Changing a Minibinder Against a HicB-like Antitoxin

The surface covered by the binder in this study ran from a group of β-strands, across a proline-glycine loop, to the side of a helix bearing tyrosine, serine and alanine. It offered small nonpolar patches and exposed backbone groups, with acidic side chains nearby. It belonged to a Terrabacteria group protein annotated as containing a HicB-like antitoxin domain of a toxin-antitoxin system.

The target sequence, possibly a single domain of that protein, was: MKYAVVYERTPNNYCAYAPDLPGCISTGKTWDDVREMIQEAITFHLEDMAENGEPVLLPRMSVGDAMAYHVESLSQAGEDIPDLETTFGTVEVEVATATSTAAPA

The starting design, an 82-residue helical minibinder, was: SEEEKKKILLEILFRKIASKYGDSKELIEKISKIISKAENLSMSDLLIAAEKVKKVMEEENVNDEELSKFADEIIEEIKKNQ

All structures and effects on binding described here came from computation, not from experiment.

At the start, the binder's first helix supplied most of the interface. Its I8 and I12 lay against the target helix, E11 and F14 met the loop at target P22 and G23, and R15, A18 and S19 reached the strand region. The binder's second helix also covered the loop and formed salt bridges with target D48 and E54. Each candidate was made from, and compared with, the best design so far, called the parent sequence.

1. The first candidate carried E11K, reversing the charge of a first-helix glutamate that rested on target P22 and hydrogen-bonded to the backbone of G23. The result was a large predicted loss of binding. The binder could no longer be placed reliably on the target, so there were no new contacts to explain why lysine fared badly in this sequence.

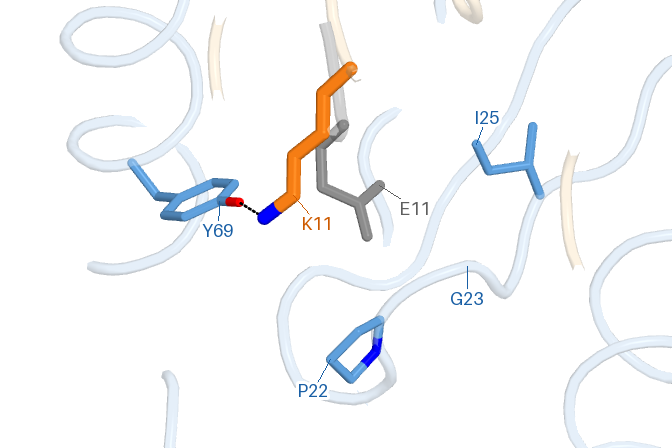
E11K beside target P22, G23, I25 and Y69, with the old side chain in gray, the new one in orange and target residues in blue. In every panel, a dashed line is a polar contact in that particular model; the text follows the consensus of the predictions, so the two can differ.

2. E11R+R15L changed the same glutamate along with binder R15, which formed a salt bridge with target E8, lay against Y17 and hydrogen-bonded to Y17, H70 and S73. Predicted binding was essentially unchanged, and the parent sequence was kept. R11 contacted target Y17, P19 and Y69, with hydrogen bonds to Y69 and the P19 backbone. L15 settled against target Y17 and I25, and binder L9 reached target A77. These contacts may have offset the loss of the polar network around R15.

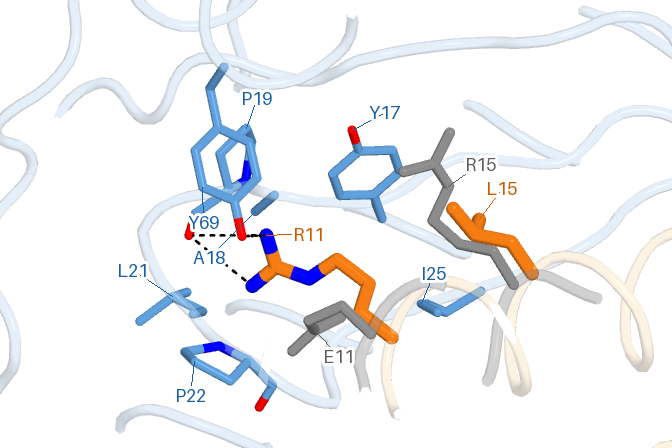
E11R+R15L with target Y17, P19, P22, I25 and Y69.

3. L9I replaced a first-helix leucine that only grazed target Q76. The change was computed to be neutral and was not kept. Isoleucine made the same marginal contact, so moving the branch point of the side chain probably altered little at the interface.

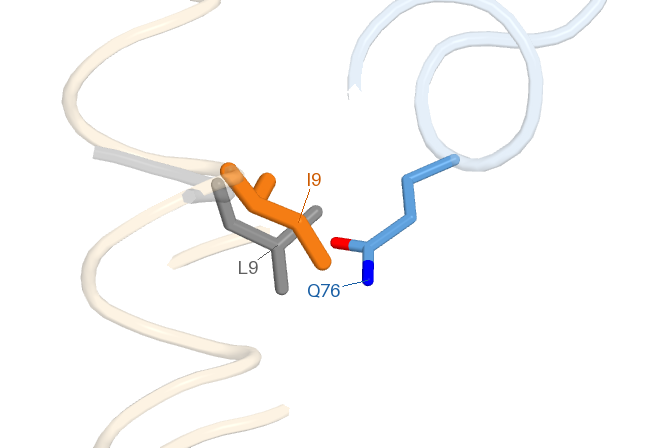
L9I near target Q76.

4. I12A shortened a first-helix isoleucine that nestled against target S73, A77 and I81. Predicted affinity held about level, leaving the parent sequence in place. Alanine only brushed S73 and A77, and binder R15 lost its hydrogen bonds to target Y17 and H70. However, binder K5 and L9 gained contact with target Q76 and A77, respectively, suggesting that neighbors compensated for the smaller side chain.

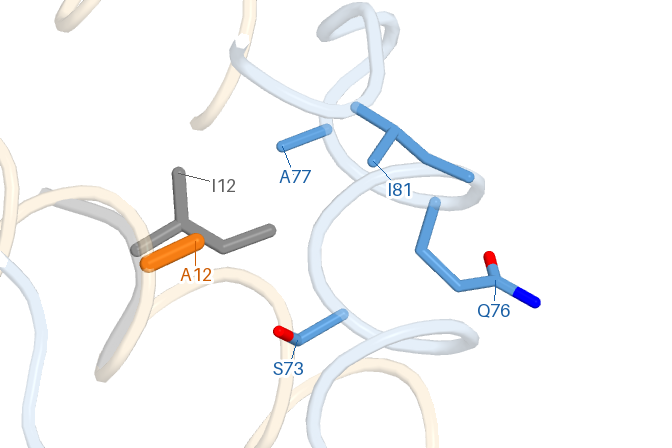
I12A facing target S73, Q76, A77 and I81.

5. K16R exchanged one basic residue for another at a first-helix position in faint contact with target D80 and I81. It made no appreciable difference to predicted binding and was set aside. Arginine merely skimmed target A77, apparently finding no firm partner for its guanidinium group.

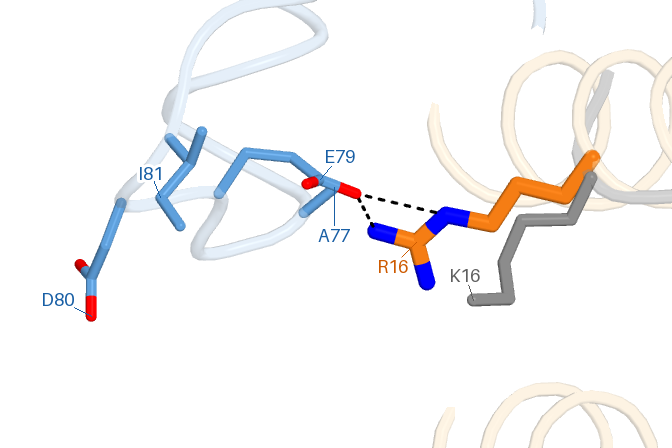
K16R near target A77, E79, D80 and I81.

6. In the binder's second helix, K37D replaced a lysine that formed a salt bridge with target E54. Predicted binding was weaker, and the lysine stayed. The aspartate lacked that bridge and sat close to target D48, so a favorable charge pair had probably given way to repulsion.

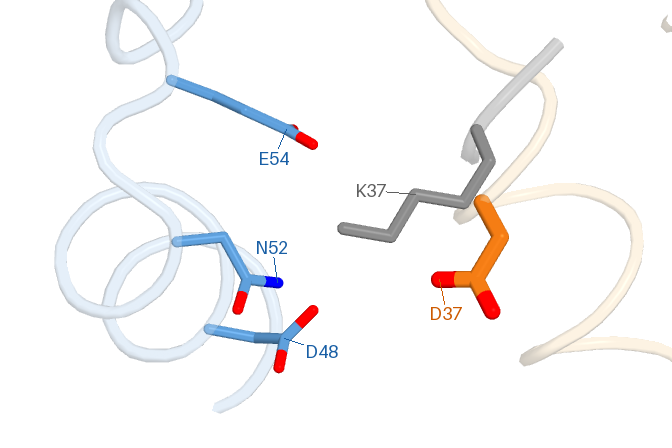
K37D with target D48, N52 and E54.

7. I12V removed a single carbon from the isoleucine lying against target S73, A77 and I81. The change was predicted to improve binding, and this candidate became the parent sequence. Valine kept S73 and A77 but not I81, while binder L9 gained contact with target A77 and binder K16 with target E79. Binder I8 lost its contact with target Q76, and R15 its hydrogen bond to target H70. Valine may have been small enough to let its neighbors approach while retaining packing that alanine gave up.

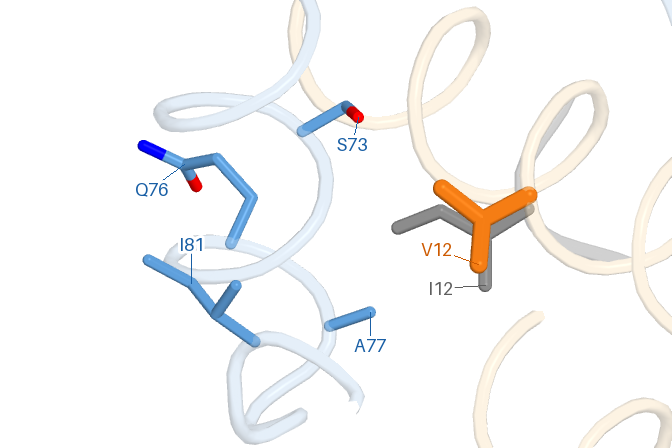
I12V facing target S73, Q76, A77 and I81.

8. The next candidate was E11Q+S19T. In the new parent sequence, E11 touched target P22 and hydrogen-bonded to Y69, while S19 lay against target T10 and made a backbone hydrogen bond to N12. Predicted affinity fell, and neither change was kept. Q11 preserved the glutamate's contacts, and T19 still met T10, although its backbone bond moved to target N13. Either the lost charge or the added methyl group could have been responsible.

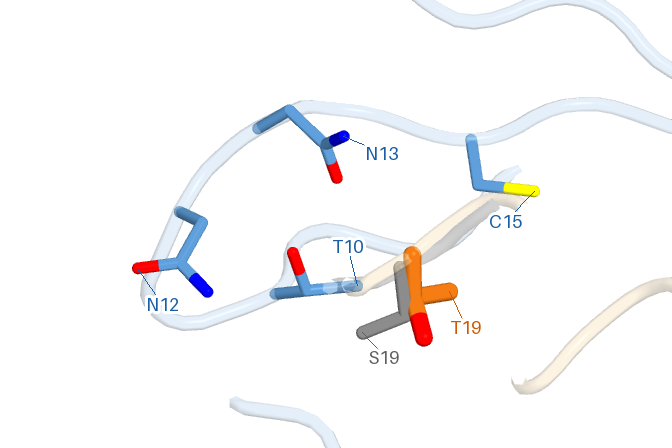
S19T among target T10, N12, N13 and C15.

9. I8Y put an aromatic ring in place of a first-helix isoleucine that contacted target Y69 and S73. Predicted binding stayed about the same, as did the parent sequence. Tyrosine extended the contact to target E72 and Q76, but binder L9 lost contact with target Q76, and E11 with target P22. The broader coverage at one position seems to have been cancelled by losses beside it.

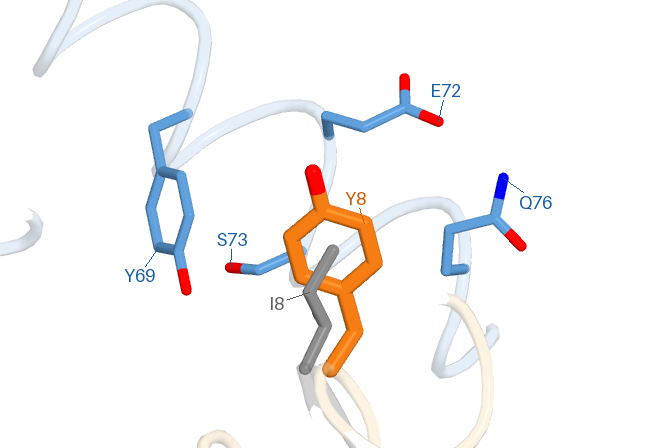
I8Y along target Y69, E72, S73 and Q76.

10. E11D+R15K+S36V altered both interface helices. E11 contacted target P22 and Y69, and R15 hydrogen-bonded to target Y17 and S73 while lying across Y17 and I25. S36, in the second helix, lightly touched target P22, G23 and H45. The combination was computed to be strongly unfavorable and was dropped. No dependable bound structure emerged. Aspartate is shorter than glutamate, and lysine has fewer hydrogen-bond donors than arginine, so conserving charge may not have conserved the interactions, though S36V could also have contributed.

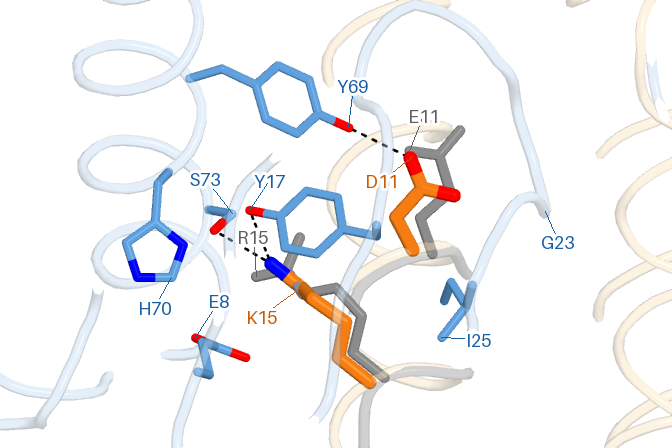
E11D+R15K with target E8, Y17, I25, Y69 and S73.

11. E11Y+R15H+K16F placed rings at three charged positions of the first helix. E11 and R15 had the contacts just described, and K16 formed a salt bridge with target E79. Predicted affinity fell sharply, and the parent sequence stood. The binding arrangement became uncertain. Removing several polar interactions while adding bulk was a plausible cause, but no single change could be blamed.

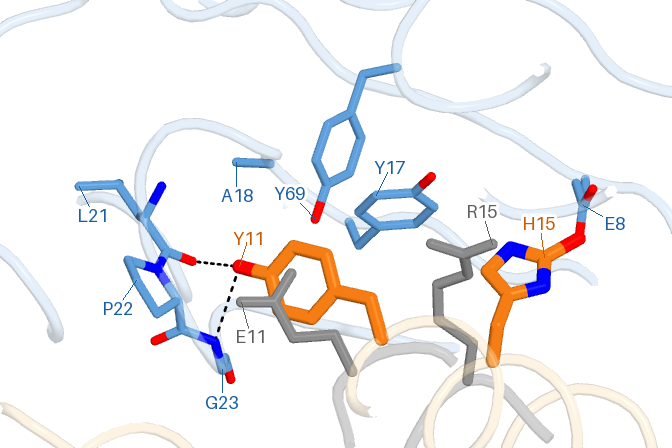
E11Y+R15H with target E8, Y17, P22, G23 and Y69.

12. E11K+R15H again replaced the glutamate bonded to target Y69 and the arginine bonded to target Y17 and S73. Predicted binding was far weaker, and the pair was discarded. The complex was too uncertain to interpret. Since E11K alone had caused a large predicted loss in the starting design, this candidate said little about histidine itself.

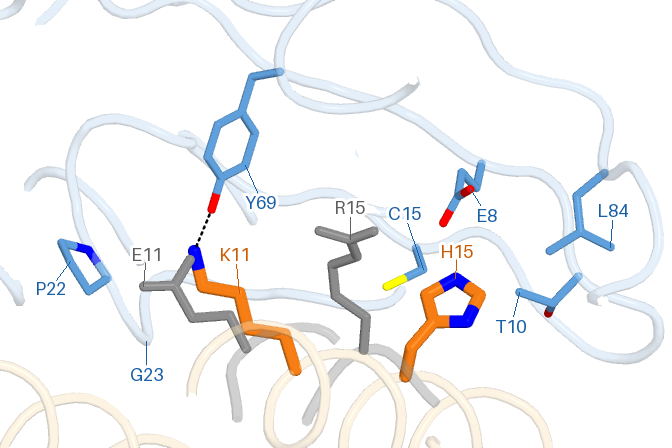
E11K+R15H with target E8, T10, C15, P22 and Y69.

13. K5T+I28L changed two residues at the margin of the interface: K5 in the first helix grazed target Q76, and I28 in the second grazed target I25. Together they gave a predicted gain, and both entered the parent sequence. T5 still only brushed Q76, and L28 made slight contact with target T27. These contacts did not explain the gain, and neither change was tested alone.

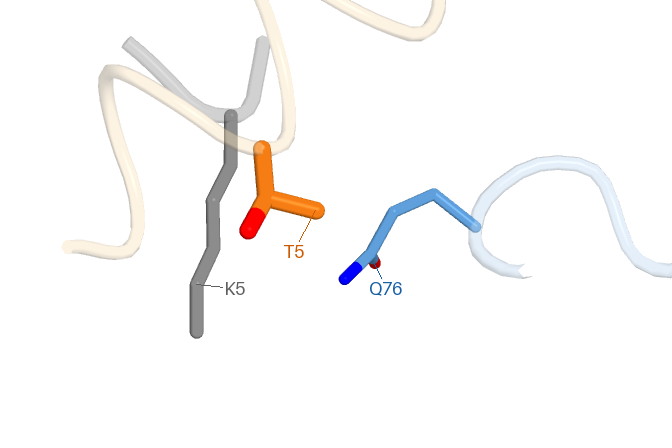
K5T near target Q76.

14. F14L+D23W replaced a first-helix phenylalanine that covered target G23 and I25, and a loop aspartate just within reach of target K29. The pair was predicted to impair binding severely and was not retained. No trustworthy placement of the binder was found. Reduced packing at position 14, or a bulky tryptophan in place of an acid near K29, might have been the cause.

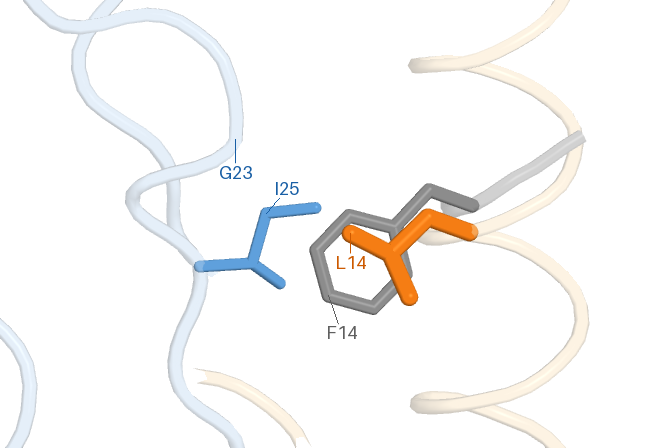
F14L over target G23 and I25.

15. L28A trimmed the second-helix leucine that lightly touched target T27. A large predicted loss followed, so leucine remained. The candidate had no well-defined bound position. Because so little direct contact was at stake, a large nonpolar residue here, whether isoleucine or leucine, may have served mainly to support the binder's own helices.

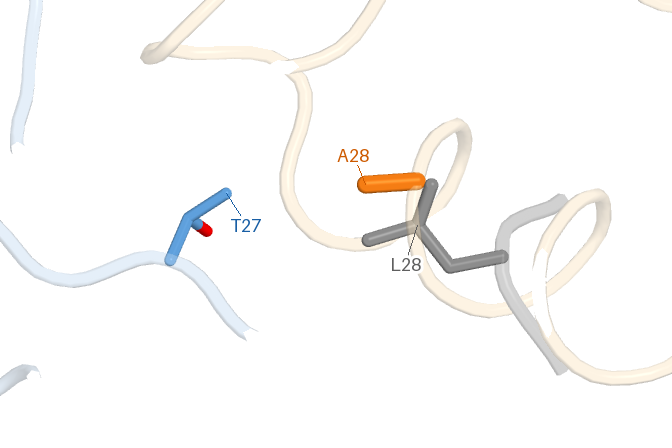
L28A near target T27.

16. E11K+F14L+M43L combined changes at E11, which hydrogen-bonded to target Y69, at F14, which covered target G23 and I25, and at M43, a third-helix residue without persistent target contact. Predicted affinity rose, and all three passed into the parent sequence. K11 rested on target P22, L14 kept G23 and I25, and L43 still had no regular partner on the target. Binder A18 gained contact with target I25, and E39 with target P22, whereas binder K7 and I35 lost P22 and I8 lost target Y69. Both E11K and F14L had appeared in large predicted losses, so their effects apparently depended on the surrounding sequence. The smaller leucine may have let the helix accommodate lysine, or M43L may have adjusted the fold. The result also cast suspicion on D23W in candidate 14.

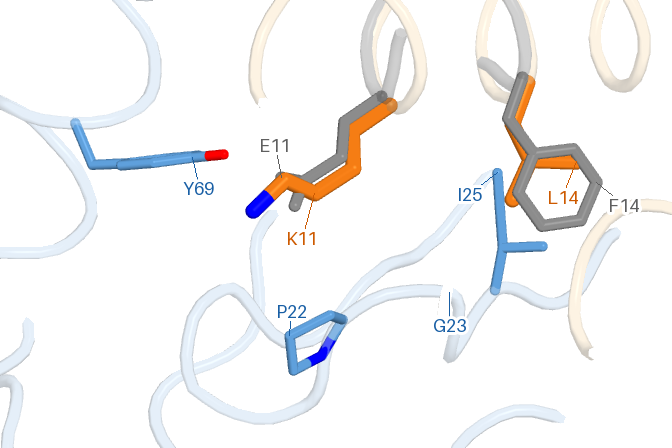
E11K+F14L with target P22, G23, I25 and Y69.

17. K11I+S19A+D23N replaced the lysine resting on target P22, the serine contacting target T10 and N12, and the loop aspartate, which now formed a salt bridge with target K29. The set was computed to be unfavorable and was rejected. I11 and A19 preserved the earlier contacts, but N23 made no lasting contact with the target. Binder I8 gained target Y69 and Q76, while R15 traded its hydrogen bond to target Y17 for a salt bridge with target E8. Loss of the K29 bridge was a plausible cause, although D23N was not isolated.

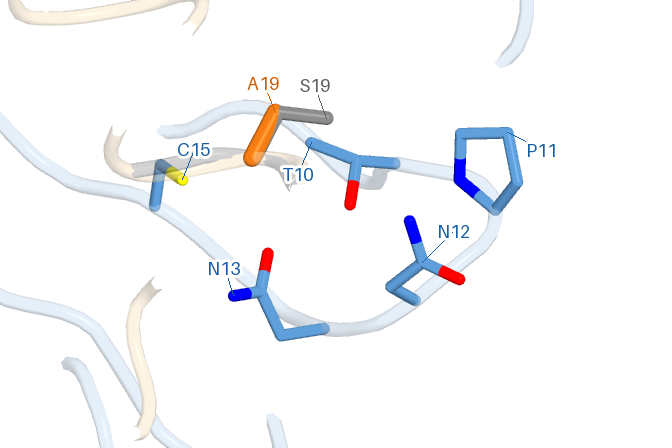
S19A among target T10, P11, N12, N13 and C15.

The best design was candidate 16, which carried K5T+E11K+I12V+F14L+I28L+M43L. Its predicted binding was far stronger than that of the starting design, and its interface was modelled with confidence.

Its sequence was: SEEETKKILLKVLLRKIASKYGDSKELLEKISKIISKAENLSLSDLLIAAEKVKKVMEEENVNDEELSKFADEIIEEIKKNQ

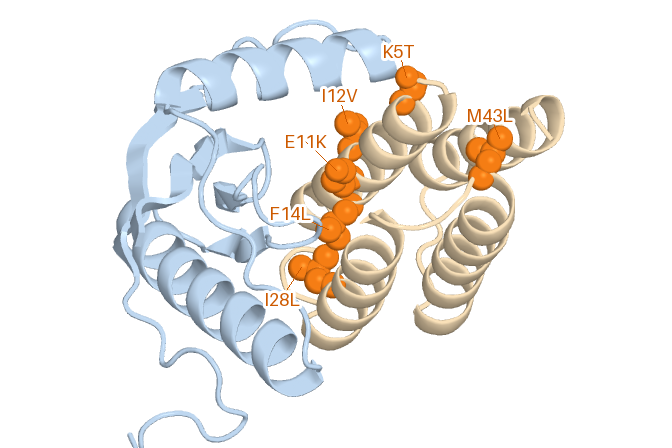
The whole final complex, with the target in pale blue, the binder in pale orange and side chains that differ from the start as orange spheres.

Against this target, the predictions favored a first helix presenting aliphatic side chains of moderate size. Binder I8, L9 and V12 covered target S73, Q76 and A77, helped by F70 from the fourth helix, while L14 covered target G23 and I25. Valine was preferred to isoleucine or alanine at position 12, and a larger side chain at position 8 brought no advantage. Binder R15 joined target Y17, I25 and S73 through packing and hydrogen bonds, and the backbones of binder A18, S19 and G22 bonded to target N13, N12 and T27. Binder K11, S32, I35 and E39 enclosed the target's P22-G23 loop, although K11 was favored only alongside L14 and L43.

The predictions also favored a large nonpolar residue at binder position 28 and designs that kept complementary charges at the edges, with binder K16 facing target E79 and binder D23 facing target K29. They argued against alanine at position 28, against an acid at position 37 near target D48 and E54, and against replacing positions 11 and 15 together, which was tolerated only when arginine at 11 accompanied leucine at 15.